# Editing a minibinder against a flavin reductase-like protein

The target is a flavin reductase-like protein from Eubacteriales.

Target sequence: MNYDGLSKLGYGVYLVGAPDGKGGGNALLANLVMQVSSEPLMACVCIGKENLTHDQIAAAGKFNISVVGEMADMEFLQLFGFSSGRDTDKLAQTENRDYNGFPTVVQNCVALLECEVTGQTDCGASTVYFANVLSTRTLAPGKAMTSAYYHDVMEGKASQKAPAWAARYEK

Starting minibinder: GLAFLYKMKLQERRAFIKSFLEDYMKKNDEKQIVDFVLKAVRELSKLGDPKTFLDIAAYMFNVVPSRLSEEDRDAIIEEVEKRQ

Computed backbone of the complex, before any changes:
Amino acid sequence: MNYDGLSKLGYGVYLVGAPDGKGGGNALLANLVMQVSSEPLMACVCIGKENLTHDQIAAAGKFNISVVGEMADMEFLQLFGFSSGRDTDKLAQTENRDYNGFPTVVQNCVALLECEVTGQTDCGASTVYFANVLSTRTLAPGKAMTSAYYHDVMEGKASQKAPAWAARYEK
Amino acid sequence: GLAFLYKMKLQERRAFIKSFLEDYMKKNDEKQIVDFVLKAVRELSKLGDPKTFLDIAAYMFNVVPSRLSEEDRDAIIEEVEKRQ
């Protein structure tokens, strides 16, 4: 199968965060985030089942979305990468604040959404979590980062560990 | 002035801003930092294209210490936003 068509889908760049079950938080760099309803206000996230964040969202019934801004550099993105969320020390190394009852990354992010899960759908290798958006806020001025900006301006390359599209092309 | 920032390549401009502000913040208190950034935002908004203005302003904000009060950070955000 020719997969070139899938590379034409546009994505943002986000940090999806959840409680870690130990009084702290965790975050995963992710692309598959979108608003799915204006009334009620709802969003969804698609998280690979191999990621710790997947299980943390399922357990907590909530997550936050930090919208990564164009001011983020490669070092910051590489700190999180599209790797599993087993290393919660990475979140602690960043500017973070408590939102939705757990520490959430705010560094290099232009907006934050607090979300409460309303349902989920099994998508084989991933789960889609649907959620009410409880609040939104601006964190910083600037444009939200897109995958196009990441590739065209930052000269970044797709990670073999990218959580959604690249999962089929594994390592 | 600040017009030269509009002629620099993105990575070069960001490196210059980071270095300058990090040095400035070592030598100046929080009130001075906020006043400097607000003044720079106001002047930059008049000097070049809106897209580059937003990038410069957002990056300056990103370098500003997290220890600034929420009120001061919000003031900078508001100043940038009303110049879009």

All structures and binding outcomes here were computed, not measured.

## Mutant 1: F61V/N62T

F61V/N62T left the binder's predicted potency about equal to that of the starting design. In the binder's helix 4, Val61 rested on the target's Ala140 and Pro141, as Phe61 had. Thr62 kept Asn62's contact with target Met71 but lost its hydrogen bond to Asn108. New contacts elsewhere, including a hydrogen bond from binder Ser66 to target Glu95, may have compensated. Neither edit was kept.

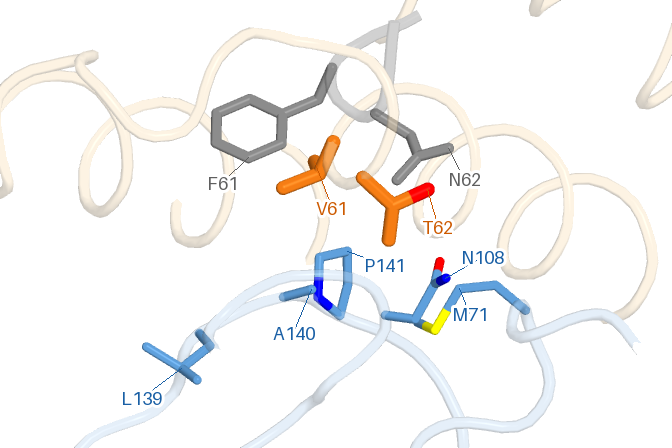
F61V/N62T near target Met71, Asn108, Ala140 and Pro141, with old side chains in gray, new ones in orange and target residues in blue. Each close-up shows one of several predicted models, with close polar atoms joined by dashes; only those that persist from model to model count as bonds in the text.

## Mutant 2: F61H/R67K

The F61H/R67K variant's predicted affinity increased. His61 lay against the target's Ala140 and Pro141, replacing phenylalanine with a smaller, more polar ring. Binder position 67, also in helix 4, made no lasting contact as either arginine or lysine. The contacts did not explain the gain, and neither edit can be credited alone. This became the best design so far.

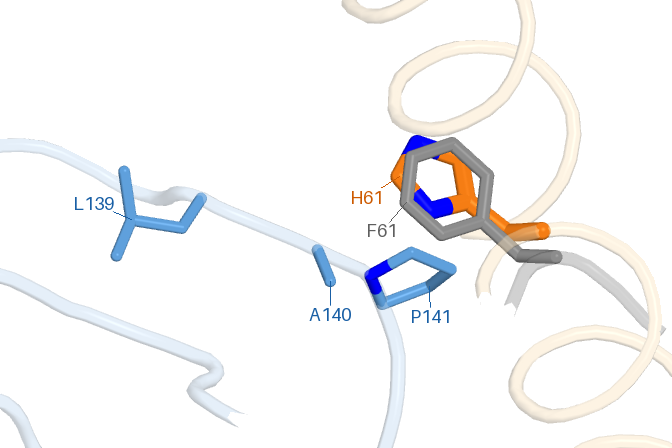
F61H beside target Leu139, Ala140 and Pro141.

## Mutant 3: D55E/E70W

With D55E/E70W in place, the target was engaged better in the model than by the best design so far. Binder position 55 had no stable contact before or after. In helix 5, the binder's Glu70 had none either, but Trp70 packed against target Arg97 and Leu139. A broad indole ring can cover both an arginine and a hydrophobic side chain, which plausibly helped, though the edits were not separated.

Meanwhile, binder Arg73 traded an unfavorable approach to target Arg97 for a salt bridge with Glu95. Both edits were carried forward.

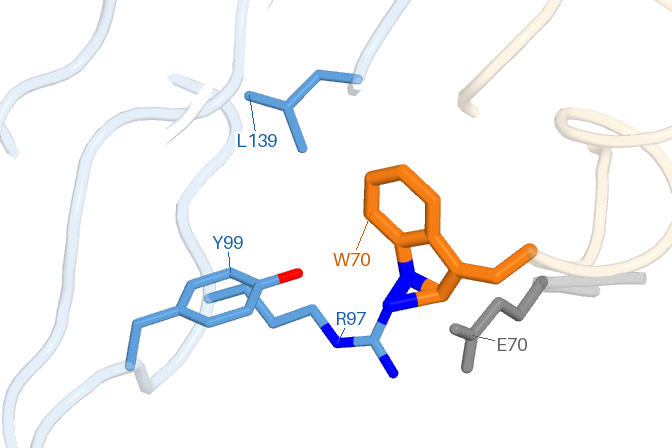
E70W with target Arg97, Tyr99 and Leu139.

## Mutant 4: P65L/I77R

With P65L/I77R, the binder was expected to bind about as before. Pro65 in helix 4 had grazed target Glu95, while Leu65 made no consistent contact. In helix 5, Arg77 preserved Ile77's packing on the target's Thr138, Ala140 and Pro141 and added a hydrogen bond to Thr138. However, binder Lys51 now sat near target Lys143, and that repulsion may have offset any benefit. The edits were dropped.

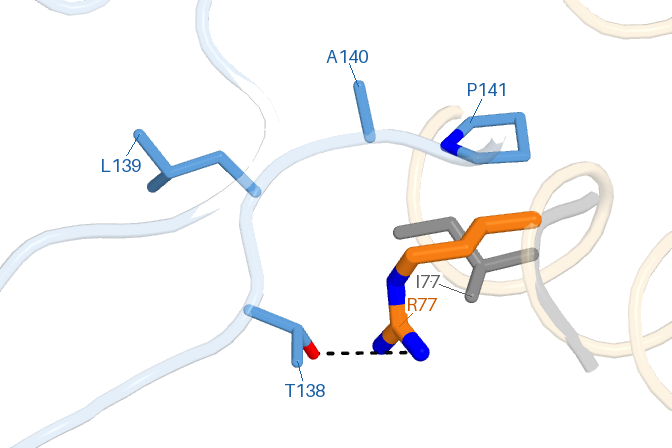
I77R alongside target Thr138, Leu139, Ala140 and Pro141.

## Mutant 5: L54V

L54V was predicted to reduce affinity sharply compared with the best design so far. Leu54 in helix 4 had packed against target Gly142, but the valine mutant could not be placed on the target with confidence. Valine is shorter and less suited to helices, so it may have failed to reach the loop or unsettled the binder. Leu54 stayed.

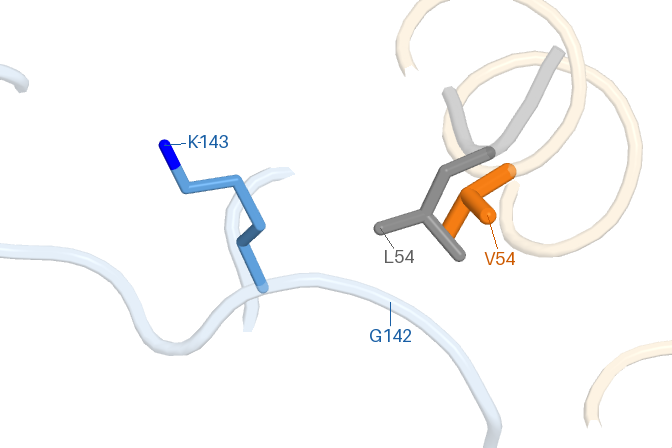
L54V near target Gly142 and Lys143.

## Mutant 6: D29T

Predicted binding with D29T held at about the same level. This position lies in a binder loop, and neither aspartate nor threonine kept contact with the target, so removing the charge apparently mattered little. The edit was not adopted.

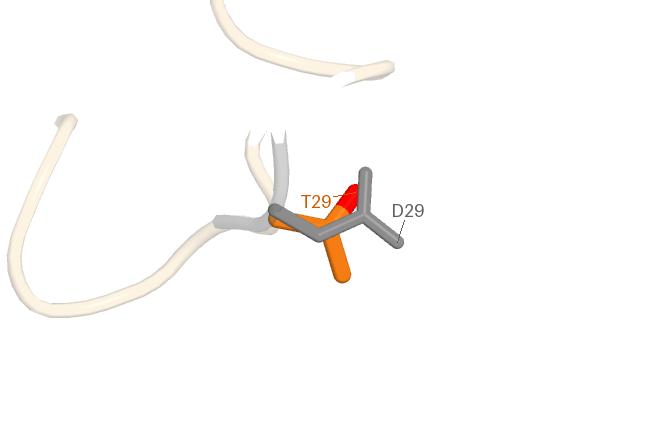
D29T, with no target residue close enough to be drawn.

## Mutant 7: P65V

P65V rendered the binder more potent, by prediction, than the best design so far. Val65 only brushed target Glu95, just as Pro65 had, so the contacts offered no explanation. Removing proline restores a backbone hydrogen-bond donor and might have steadied helix 4. Leucine would have done that too, however, and brought no net gain when paired with I77R, so the idea remains tentative. Val65 was carried forward.

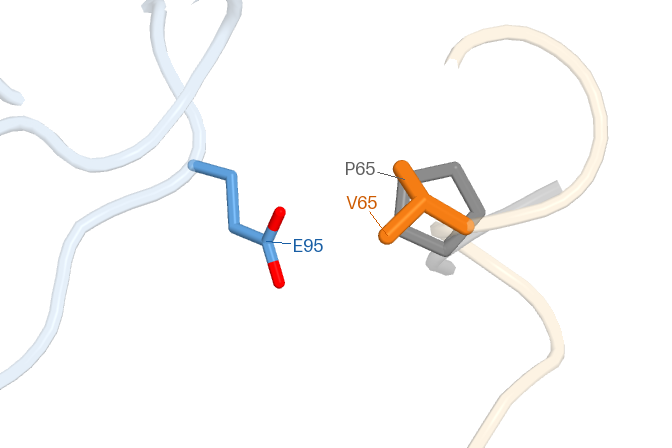
P65V next to target Glu95.

## Mutant 8: L54M/Y59L

The L54M/Y59L variant's computed affinity decreased greatly. In helix 4, Leu54 had rested on the target's Gly142 and Lys143, whereas Met54 lay on Pro141 and Gly142. Leu59 lost Tyr59's faint contact with target Met71, and binder Ala58 came away from Pro141. The helix seems to have sat differently against the loop, though either edit could have been responsible. Both were discarded.

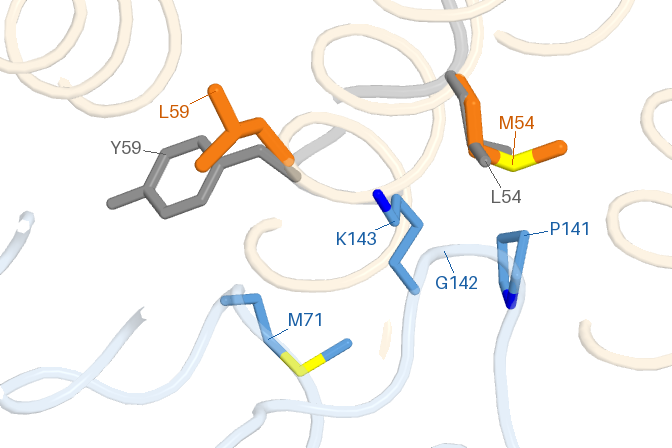
L54M/Y59L with target Met71, Pro141, Gly142 and Lys143.

## Mutant 9: H61V/R73K

With H61V/R73K in place, modelled engagement of the target was far worse than for the best design so far. Val61 still packed on target Ala140 and Pro141. In helix 5, Lys73 lay against target Leu139 and no longer formed Arg73's salt bridge with Glu95. Added contacts from binder Tyr59 to Met71 and from Asn62 to Asn108 did not make up the difference.

Valine at 61 had been tolerated in mutant 1, which casts suspicion on the lost salt bridge, although the backgrounds differed. Lysine keeps the charge but lacks arginine's reach and forked hydrogen-bonding tip. Neither edit was retained.

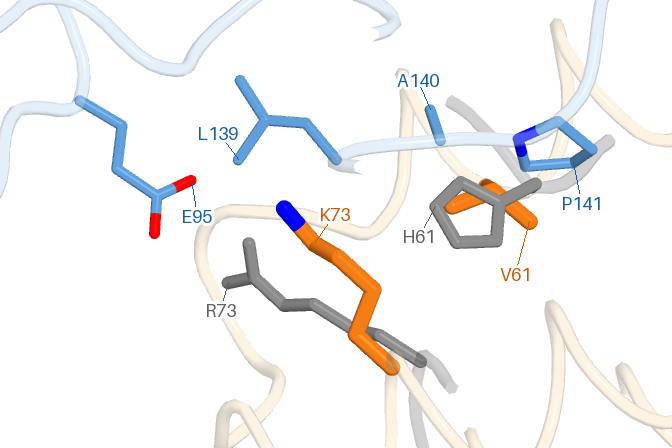
H61V/R73K with target Glu95, Leu139, Ala140 and Pro141.

## Mutant 10: A58L

With A58L, the binder was expected to bind far less avidly. Ala58 in helix 4 had sat against target Pro141, and with leucine there, no reliable bound arrangement emerged. The likely reason is crowding: where a helix lies close to a rigid proline ring, there may be room for little more than a methyl group. Ala58 remained.

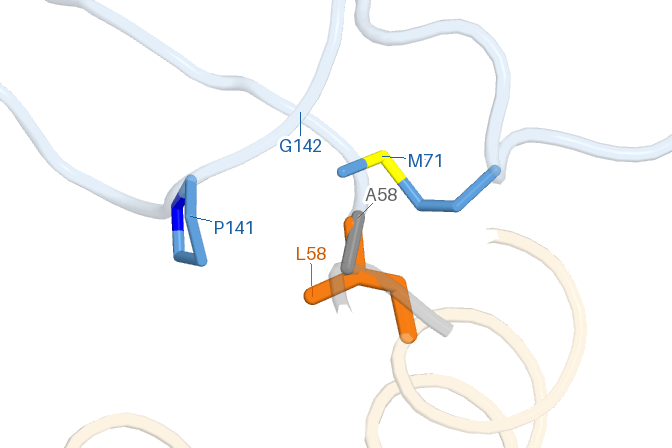
A58L near target Met71, Pro141 and Gly142.

## Mutant 11: R14K

R14K was predicted to reduce affinity relative to the best design so far. From the binder's helix 2, Arg14 had hydrogen-bonded to the backbone of the target's Glu70, while Lys14 found no lasting partner. Positive charge alone was apparently not enough, and the bond probably depended on arginine's length and geometry. The edit was set aside.

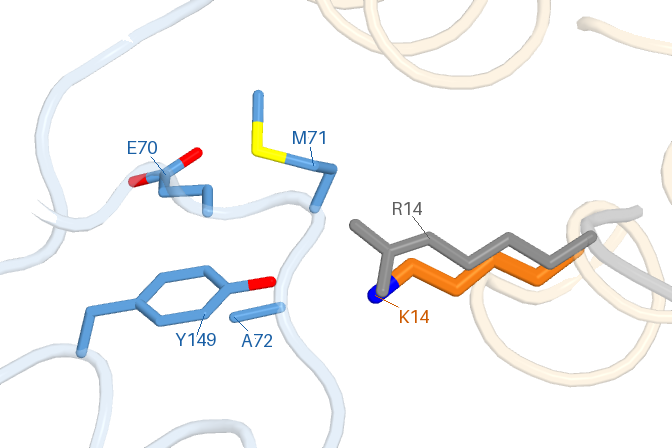
R14K with target Glu70, Met71, Ala72 and Tyr149.

## Mutant 12: R14L/I77L

Computed binding with R14L/I77L worsened severely. Leu14, whose side chain cannot donate a hydrogen bond, lost the link to the target's Glu70 backbone. Leu77 kept Ile77's contacts with target Thr138 and Ala140 and also reached Pro141. Given the result with R14K, losing Arg14 was the likelier cause. The pair was not kept.

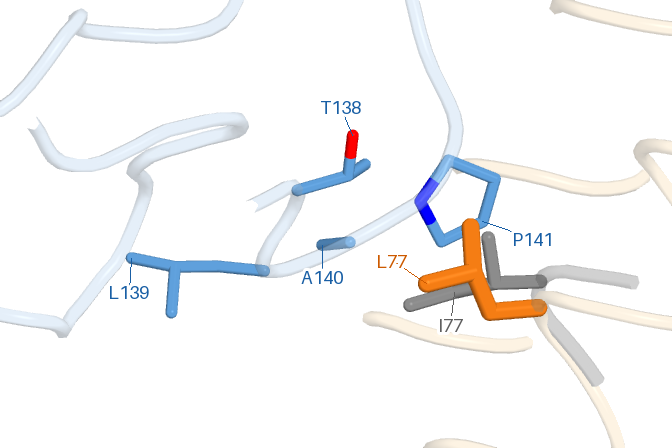
I77L beside target Thr138, Leu139, Ala140 and Pro141.

## Mutant 13: R14I/W70L

R14I/W70L rendered the binder far less potent in the prediction. Arg14 had bonded to the target's Glu70 backbone, and Trp70 had covered target Arg97, Val106 and Leu139. The mutant had no trustworthy bound structure to inspect. Isoleucine cannot make that bond and leucine offers less surface than tryptophan, so both sites may have suffered, in unknown proportions. The best design so far stood.

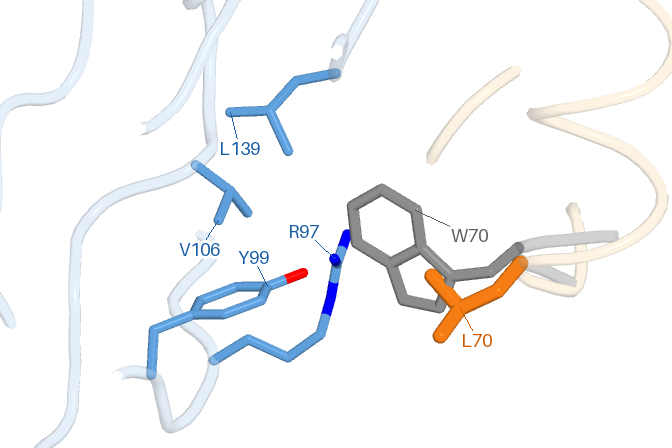
W70L with target Arg97, Tyr99, Val106 and Leu139.

## Mutant 14: R73P

The R73P variant's predicted affinity fell steeply. Arg73's salt bridge with target Glu95 disappeared, and Pro73 merely skimmed Thr138. Binder Trp70 also lost its contact with target Leu139. Besides removing the charge, proline may have distorted helix 5 and shifted the tryptophan a turn away. Arg73 was retained.

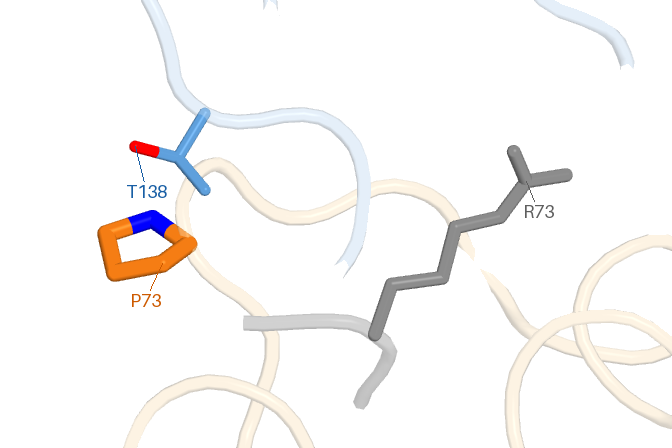
R73P near target Thr138, with the old binder laid onto the new pose.

## Mutant 15: I77L

With I77L in place, the target was predicted to be engaged better than by the best design so far. Ile77 had packed on target Thr138 and Ala140, and Leu77 extended that contact to Pro141. Leucine branches farther from the backbone and favors helices, so it may have fitted this surface more comfortably. The result also pointed to R14L as the source of the loss in mutant 12. Leu77 was carried forward.

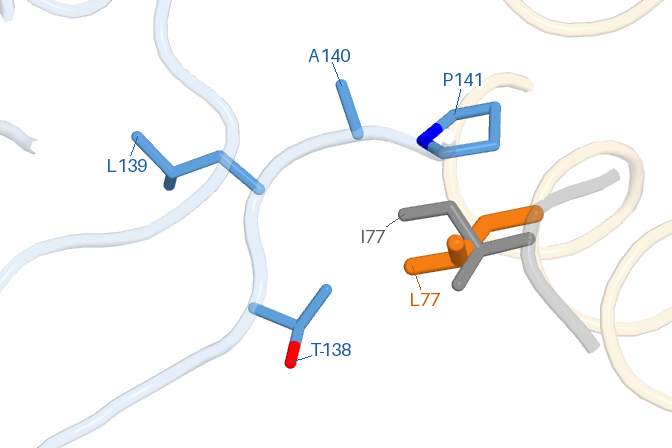
I77L against target Thr138, Leu139, Ala140 and Pro141.

## Mutant 16: K39S

With K39S, the binder was expected to hold the target much as before. Position 39 in the binder's helix 3 made no sustained target contact as lysine or serine, which probably explains the indifference. The edit was not kept.

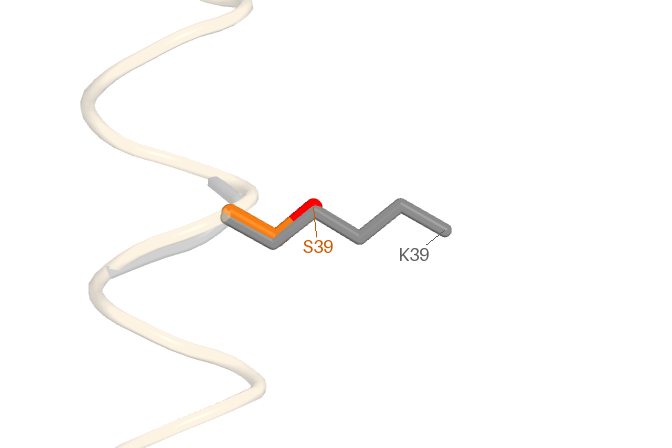
K39S, with no target residue near enough to be shown.

## What this target wants from a binder

The best design overall was mutant 15, carrying D55E/F61H/P65V/R67K/E70W/I77L. Its interface was modelled with confidence, and its predicted binding was far better than that of the starting design.

Final minibinder: GLAFLYKMKLQERRAFIKSFLEDYMKKNDEKQIVDFVLKAVRELSKLGDPKTFLEIAAYMHNVVVSKLSWEDRDAILEEVEKRQ

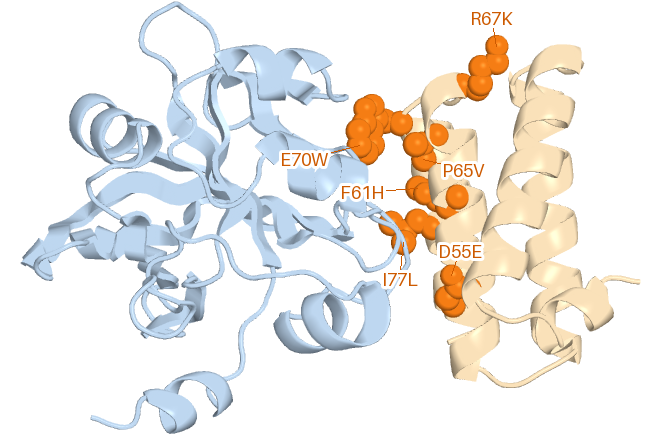
The final complex, with the target in pale blue, the binder in pale orange and side chains that differ from the start as orange spheres.

The predictions favor close packing of binder helices 4 and 5 along the target stretch from Thr138 to Gly142. That means leucine at 54 against Gly142, a small alanine at 58 against Pro141, and leucine at 77 across Thr138, Ala140 and Pro141. Binder His61 and Val80 complete this surface, though histidine's benefit was never isolated and Val80 was never varied. Beside it, the favored designs have a large aromatic, Trp70, over target Arg97, Val106 and Leu139.

For polar contacts, the predictions favor arginine at binder position 14, bonding to the target's Glu70 backbone, and at 73, pairing with Glu95. Every mutant that replaced either fared worse, even with lysine. Binder Asn62 touches target Met71 and bonds to Asn108, although a mutant with threonine there was tolerated. At the edge of the interface, valine was preferred to proline at 65, for reasons the contacts left open.

The predictions argue against bulk at 58, valine at 54, proline at 73 and the L54M/Y59L pair. They offer no reward for the edits tried at 29 and 39, which made no steady contact with the target.